# Mutating a minibinder against an Aquimonas DUF192 protein

The target is a DUF192 domain-containing protein from Aquimonas.

Target sequence: MSVFRYRNGSVHCARRGLLLARAAQPQGFAARARGLLGRSRLDPQEALWFDRCSAVHMFGMRMSIDLVFLRAGEVIRLCEDLRPYRFRACAGADASLELAAHQIQALGLRLGDQLEFREHENLQ

Starting binder sequence: MAIQMTSKKENAEAGIEGFIKFLEYRLENEDLDEETRKRTEEDREAAKKLLEKIKESDVEDMDYDFD

Here is the predicted structure of the unmutated complex.
Amino acid sequence: MSVFRYRNGSVHCARRGLLLARAAQPQGFAARARGLLGRSRLDPQEALWFDRCSAVHMFGMRMSIDLVFLRAGEVIRLCEDLRPYRFRACAGADASLELAAHQIQALGLRLGDQLEFREHENLQ
Amino acid sequence: MAIQMTSKKENAEAGIEGFIKFLEYRLENEDLDEETRKRTEEDREAAKKLLEKIKESDVEDMDYDFD
């Protein structure tokens, strides 16, 4: 049985529609602990969405990321170009979204945006 | 890497403790090349320092840069 389980989907914004076509929610301790460990890049359409998350550490990372903290889908904190060996926490957050570096600006994400993870239908 | 939090400080502590245990497992059980082993040891030490700071702090919005 694979230790690393994911729910695959996409991230949508109420204001802008589809933002990230290749998003995943790590399921269980191992996938959540691994996160992006060992990766040296992340595709602009990729993202990891972590439920029940109000803090993130960057130990073991080989790249910068952009990090978004959410509460009930609302963006309440944006962390751009978060480098390895950093720790960030956001009181009140119930989820986090990890993106390729510079995607917050590229996607035009703003505080207050409403985001939703939509699990993929297996079409085509 | 996400830290699972349902009780803010205590869950941050548990998440970092779990990460430290994961790194120790790798150092003891995986055949790591020299560069990866060195980085993993450095990450473990940095995570231990973070854990000490978290245990001494009562601040929910705690940011920290490990240089």
């Amino acid at each position: 049985m694979s230790v690393f389980r994911y729910r695959n989907g996409s991230v949508h914004c109420a204001r802008r529609g589809l933002l990230l076509a290749r998003a995943a929610q790590p399921q269980g301790f191992a996938a959540r602990a691994r996160g992006l460990l060992g990766r040296s890049r992340l595709d602009p359409q990729e993202a990891l969405w972590f439920d029940r998350c109000s803090a993130v550490h960057m130990f073991g990372m080989r790249m910068s990321i952009d990090l978004v903290f959410l509460r009930a889908g609302e963006v309440i904190r944006l962390c751009e170009d978060l480098r390895p060996y950093r720790f960030r926490a956001c009181a009140g957050a119930d989820a986090s979204l990890e993106l390729a570096a510079h995607q917050i600006q590229a996607l035009g994400l703003r505080l207050g945006d409403q985001l939703e993870f939509r699990e993929h239908e297996n079409l085509q | 890497m996400a830290i699972q939090m349902t009780s803010k400080k205590e869950n941050a502590e548990a998440g970092i403790e779990g990460f430290i245990k994961f790194l120790e497992y790798r150092l003891e059980n995986e055949d790591l090349d020299e560069e990866t082993r060195k980085r993993t040891e450095e990450d473990r030490e940095a995570a231990k320092k973070l854990l000490e700071k978290i245990k001494e702090s009562d601040v929910e919005d705690m940011d920290y840069d490990f240089d």

Every structure and binding outcome here is predicted by computation rather than measured.

## Trial 1: M1L/A46H

M1L/A46H leaves predicted affinity about the same, so the starting design remains the current lead. That design has no reliable placement on the target. In the variant, H46 in the binder's second helix rests against target Y85, while the binder's N-terminal L1 finds no steady partner.

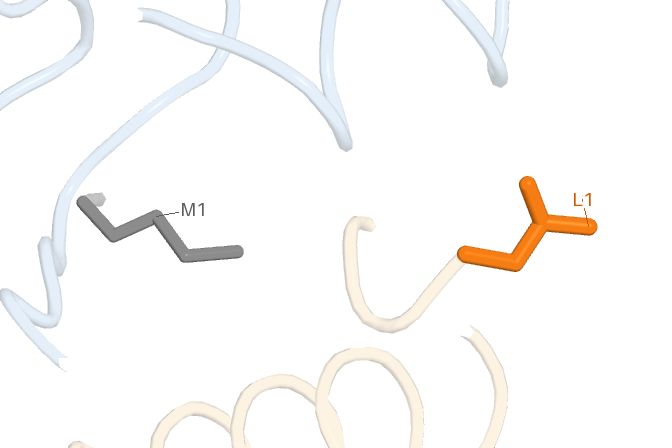
M1L, with the old side chain gray and the new one orange; target residues, otherwise blue, are too distant to be drawn. The close-ups each come from a single predicted structure, whose polar contacts are dashed; the text counts only contacts that most of the models share.

## Trial 2: T36N

T36N scores level with the current lead and is not kept. The new asparagine, in the second helix, only grazes target R62, apparently too little to anchor the binder.

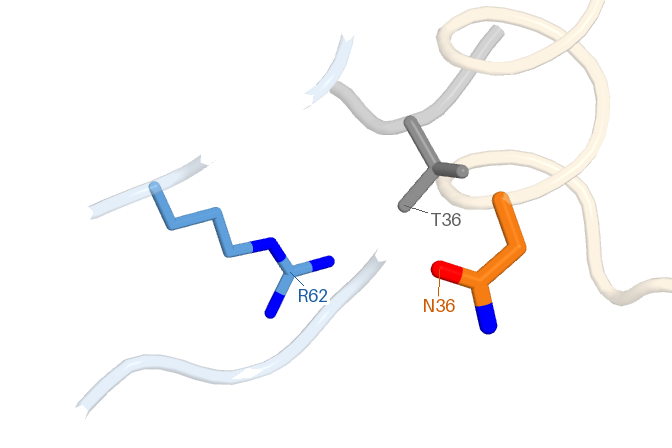
T36N beside target R62.

## Trial 3: F22N

With F22N, predicted affinity is essentially unchanged. An aromatic ring in the first helix becomes a small polar amide, but neither version docks reliably enough to interpret.

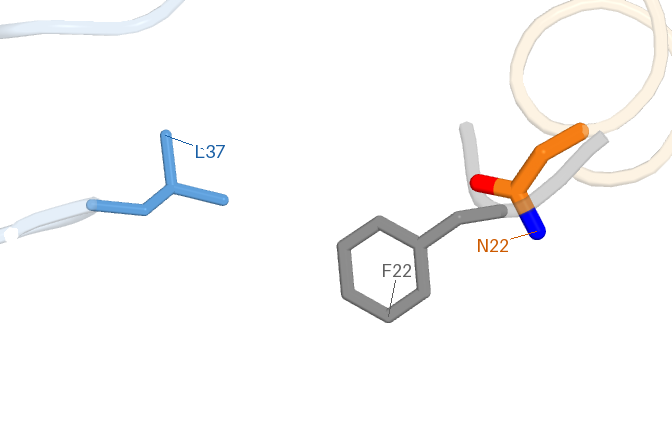
F22N beside target L37.

## Trial 4: D67H

D67H makes no clear difference to the modelled interaction. It removes an acidic side chain from the binder's C-terminus, and the placement stays uncertain.

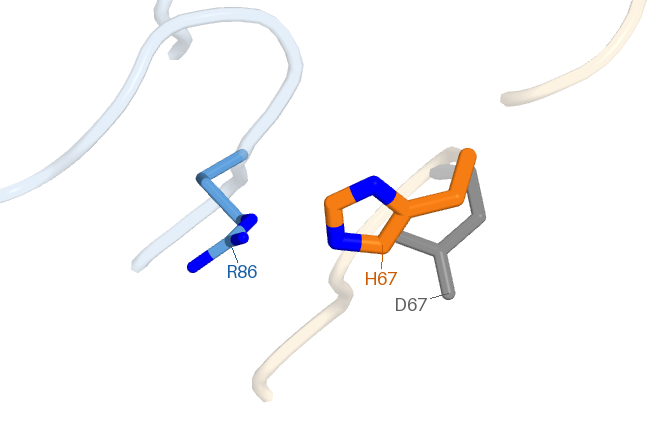
D67H beside target R86.

## Trial 5: E42D

E42D ties with the current lead. This second-helix side chain gets shorter but keeps its negative charge, and the binder still has no settled position.

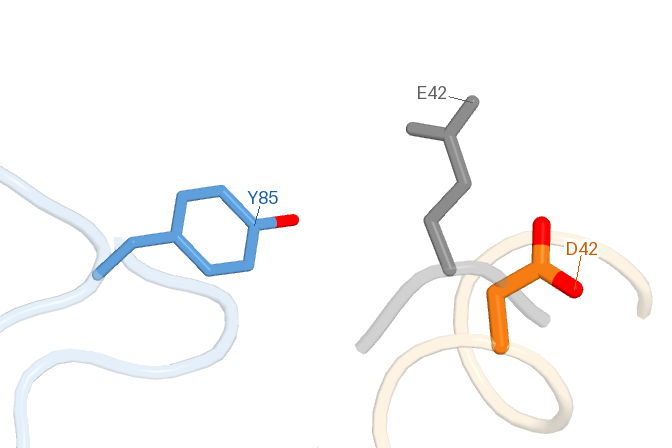
E42D beside target Y85.

## Trial 6: E42K

With E42K, predicted affinity increases, and the variant becomes the current lead. The binder now takes a defined position, with its K42 against target Y85. Lysine offers an aromatic ring both a long hydrocarbon stem and a positive charge, which may be why it suits this spot better than either acidic residue.

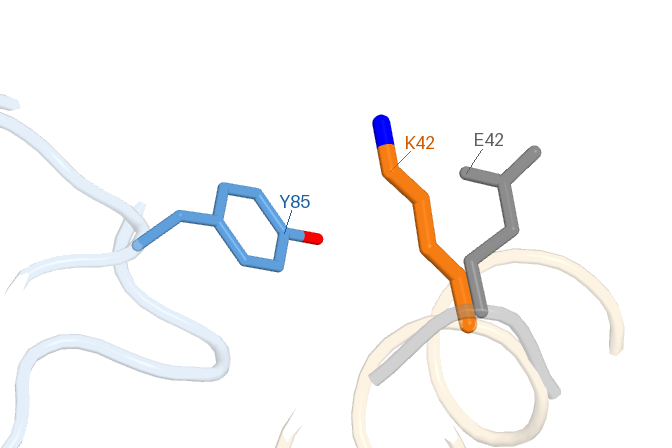
E42K beside target Y85.

## Trial 7: I3Y

I3Y leaves predicted affinity where it was and is dropped. In the binder's N-terminal loop, isoleucine lies against target H57. Tyrosine instead meets target A55 and F87, and its backbone hydrogen-bonds to that of S54 and A55. Binder Q4 loses its hydrogen bond to target R32, so gains and losses may cancel.

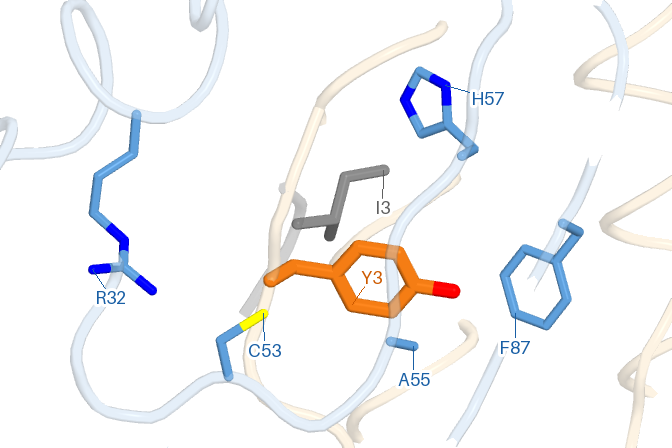
I3Y with target R32, A55, H57 and F87.

## Trial 8: M1Q/D61E

M1Q/D61E scores about the same as the current lead, which stays. Binder M1 nestles among target A33, R34, L37 and H57 and pairs with the H57 backbone, whereas glutamine keeps only R34. Binder position 61 loses a faint contact with target A89 and A91. The contacts do not explain why these losses cost so little.

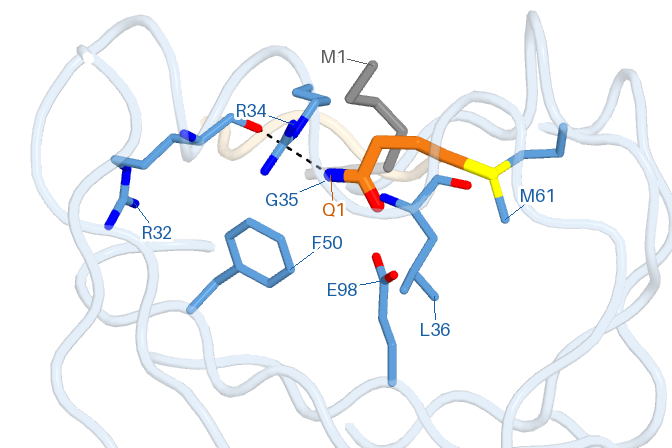
M1Q with nearby target residues, including R32, R34, G35 and M61.

## Trial 9: F19L/D65Y

Under F19L/D65Y, the modelled interaction gets much weaker, and the binder loses its defined placement. In the current lead, first-helix F19 presses against target H57 and F59, and D65, on the binder's strand, forms salt bridges with target R86 and R88. Losing either the ring or the charge could be responsible.

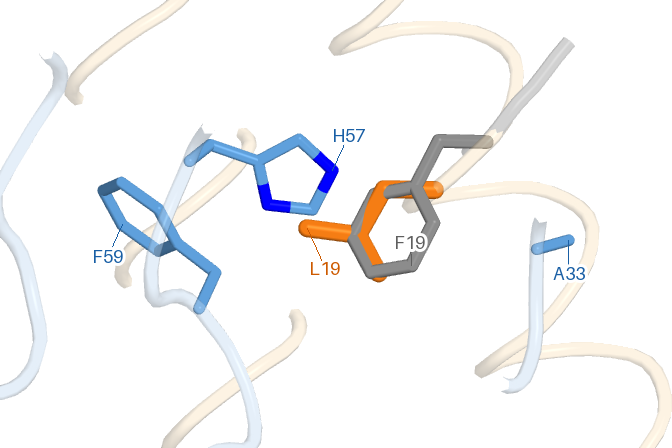
F19L with target A33, H57 and F59.

## Trial 10: D43S/M62Q

Predicted affinity is higher with D43S/M62Q, and both mutations join the current lead. Binder D43 hydrogen-bonds to target Y85 and the G60 backbone. Serine keeps the G60 bond and fits against target F59, where a small neutral group may be easier to bury than a charge.

On the binder's strand, Q62 only skims target F87 and A89, giving up methionine's packing and backbone bond. Binder R39 and D61 gain contacts with target G60 and A91, respectively, while binder Q4 loses its bond to target R32 and binder F66 its packing against target Y85. Neither mutation can take sole credit.

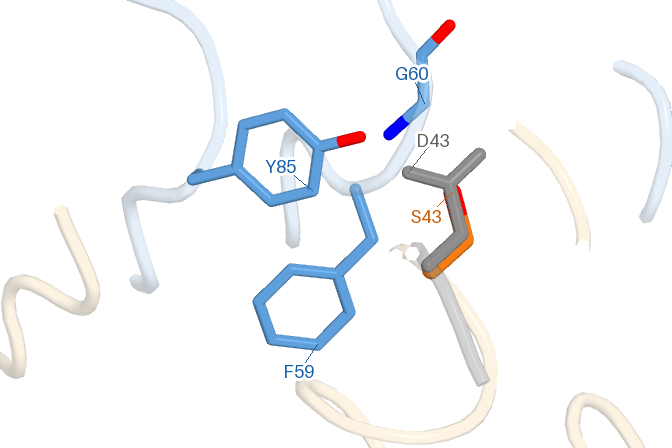
D43S with target F59, G60 and Y85.

## Trial 11: S7W/L50V

S7W/L50V scores far below the current lead. Like serine, the loop tryptophan only brushes target S54, and second-helix V50 still reaches target F59 and F87. However, binder I3 leaves target H57, and binder M5 loses its backbone pairing with target S54 and its packing against A55. Binder I16 and F66 gain contacts, evidently without compensating. The bulky tryptophan may displace the loop, or valine may fill its space less well.

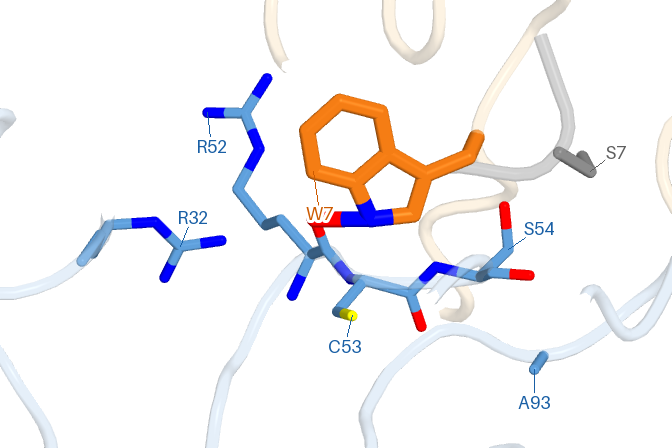
S7W with target R32, R52, C53, S54 and A93.

## Trial 12: Q4D/M5T/R39M

Predicted affinity holds steady with Q4D/M5T/R39M, so none is kept. Binder D4 turns a packing contact with target R32 into a salt bridge, and binder M39 stays against target G60 and R62 without arginine's like charge. Binder T5, though, trades methionine's hold on target S54, A55 and F87 for a backbone bond with R52. These effects may offset one another.

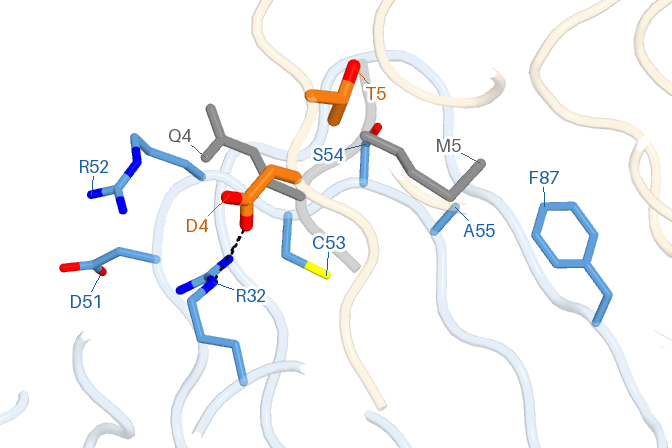
Q4D and M5T with nearby target residues, including R32, R52, A55 and F87.

## Trial 13: G15H/R39H

With G15H/R39H, predicted affinity increases sharply, making this the current lead. Binder R39 had put a positive charge beside target R62. The mostly neutral histidine lies against target G60, R62 and Y85, and hydrogen-bonds to Y85 and the backbone of G60 and M61.

Farther away, binder V59 meets target F87, and binder E60 and Q62 pair with the backbone of target A91 and A89, as binder D63 loses its bond to A89. First-helix H15 only grazes target H57, so R39H looks the likelier cause, though it is not tested alone.

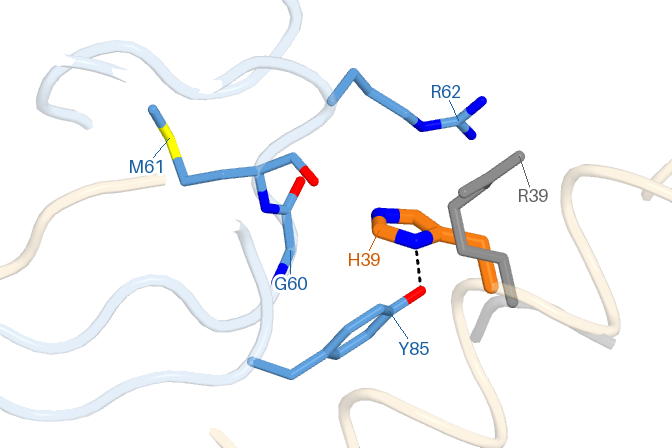
R39H with target G60, M61, R62 and Y85.

## Trial 14: H39Y/L50A/F66R

H39Y/L50A/F66R makes predicted affinity far lower, with no reliable placement left. Tyrosine may be too large for the hydrogen-bonding niche of binder H39. Alanine removes most of the side chain that covers target F59 and F87, and arginine brings a charge where binder F66 meets target F59. Any of the three could contribute.

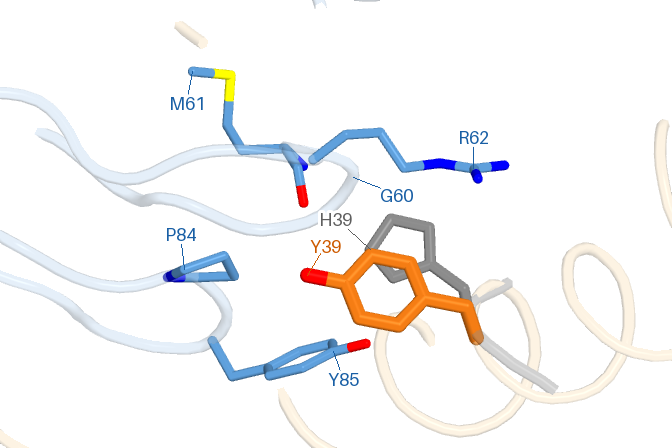
H39Y with target G60, M61, R62, P84 and Y85.

## Trial 15: S7N/E35D/E60S

The modelled interaction gets stronger with S7N/E35D/E60S, and all three enter the current lead. Binder N7 and D35 make light contact with target S54 and R62, respectively, where their predecessors had no steady partner. Binder S60 keeps the backbone bond with target A91. Such small changes do not clearly explain the gain.

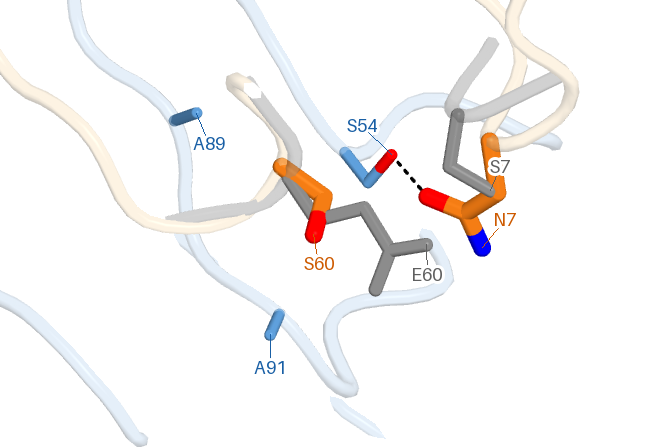
E60S and S7N with target S54, A89 and A91.

## Trial 16: A2M/I3V/F66W

Predicted affinity decreases steeply with A2M/I3V/F66W. Binder position 2 moves from target E98 to H57, formerly the partner of binder I3, and V3 is left with only glancing contacts. Binder W66 retains phenylalanine's contacts and adds target F87, and binder S43 gains a bond to target Y85. Yet binder M1 loses its packing against target A33, and binder D67 against target R86. Disturbance at either end of the chain may outweigh the gains.

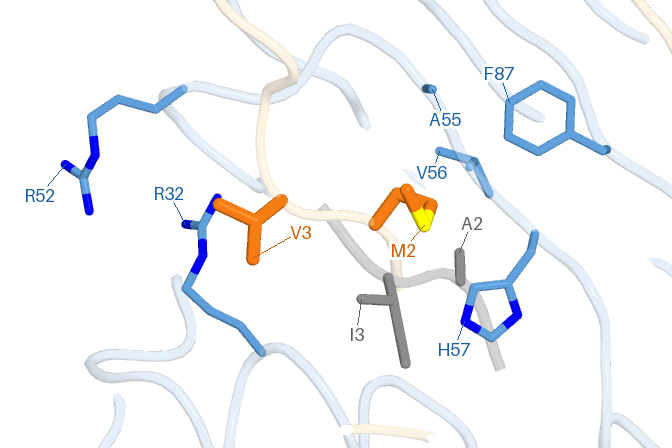
A2M and I3V with nearby target residues, including R32, R52, A55 and H57.

## Trial 17: N7H

N7H scores on a par with the current lead and is not adopted. The light contact with target S54 disappears, as does that between binder F22 and target L37, suggesting that neither is essential.

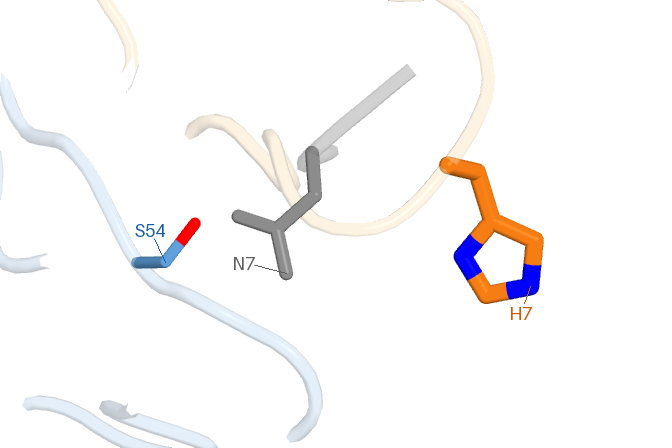
N7H beside target S54.

## Trial 18: M5T/F22E

With M5T/F22E, the modelled interaction gets weaker. Binder position 5 leaves target A55 and F87 for R52, C53 and S54, hydrogen-bonding to the R52 backbone. Binder E22 loses phenylalanine's contact with target L37. Binder F66 gains packing against target Y85, while binder D67 loses it against target R86. Reduced hydrophobic contact is a plausible cause, but M5T also appears in the neutral trial 12, so its share is unclear.

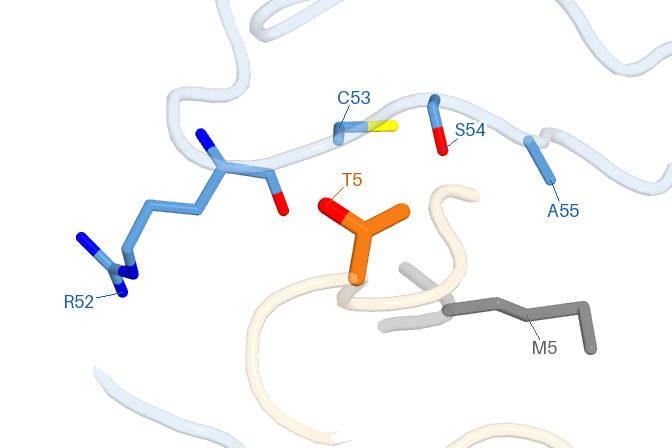
M5T with target R52, C53, S54 and A55.

## What this target wants from a binder

The best design comes from trial 15 and carries S7N/G15H/E35D/R39H/E42K/D43S/E60S/M62Q. Its predicted affinity is far higher than the starting design's, and its interface is modelled with confidence.

Final binder sequence: MAIQMTNKKENAEAHIEGFIKFLEYRLENEDLDEDTRKHTEKSREAAKKLLEKIKESDVSDQDYDFD

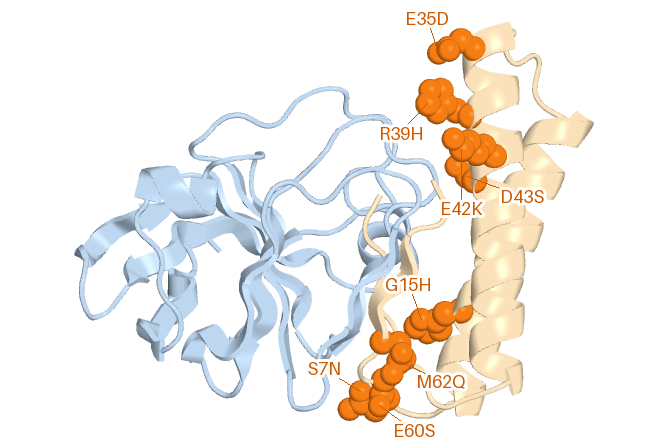
The final complex, with the target pale blue, the binder pale orange and side chains that differ from the start as orange spheres.

The predictions favor hydrophobic cover for target F59 and F87, supplied by binder M5, F19, L50, V59 and F66, with small alanines at 46 and 47. Alongside it, they favor a second helix with lysine at 42 against target Y85, a small neutral hydrogen-bond donor at 43 for the target G60 backbone, and histidine at 39 against target R62 and Y85. Of these, only the lysine's benefit is isolated.

They also favor a binder segment from 60 to 66 that pairs backbone to backbone with target A91, A89, F87 and Y85. Acidic side chains at binder 63, 65 and 67 complement target R77, R86 and R88. At the other end, binder I3 keeps the N-terminal loop against target H57.

The modelled results argue against an acid at binder 42 and, less directly, a positive charge beside target R62. Shrinking binder F19 or L50, removing the charge at 65, replacing H39 or F66, and adding bulk at 2 or 7 all warrant caution, though each accompanies a large predicted loss only in combination with other mutations.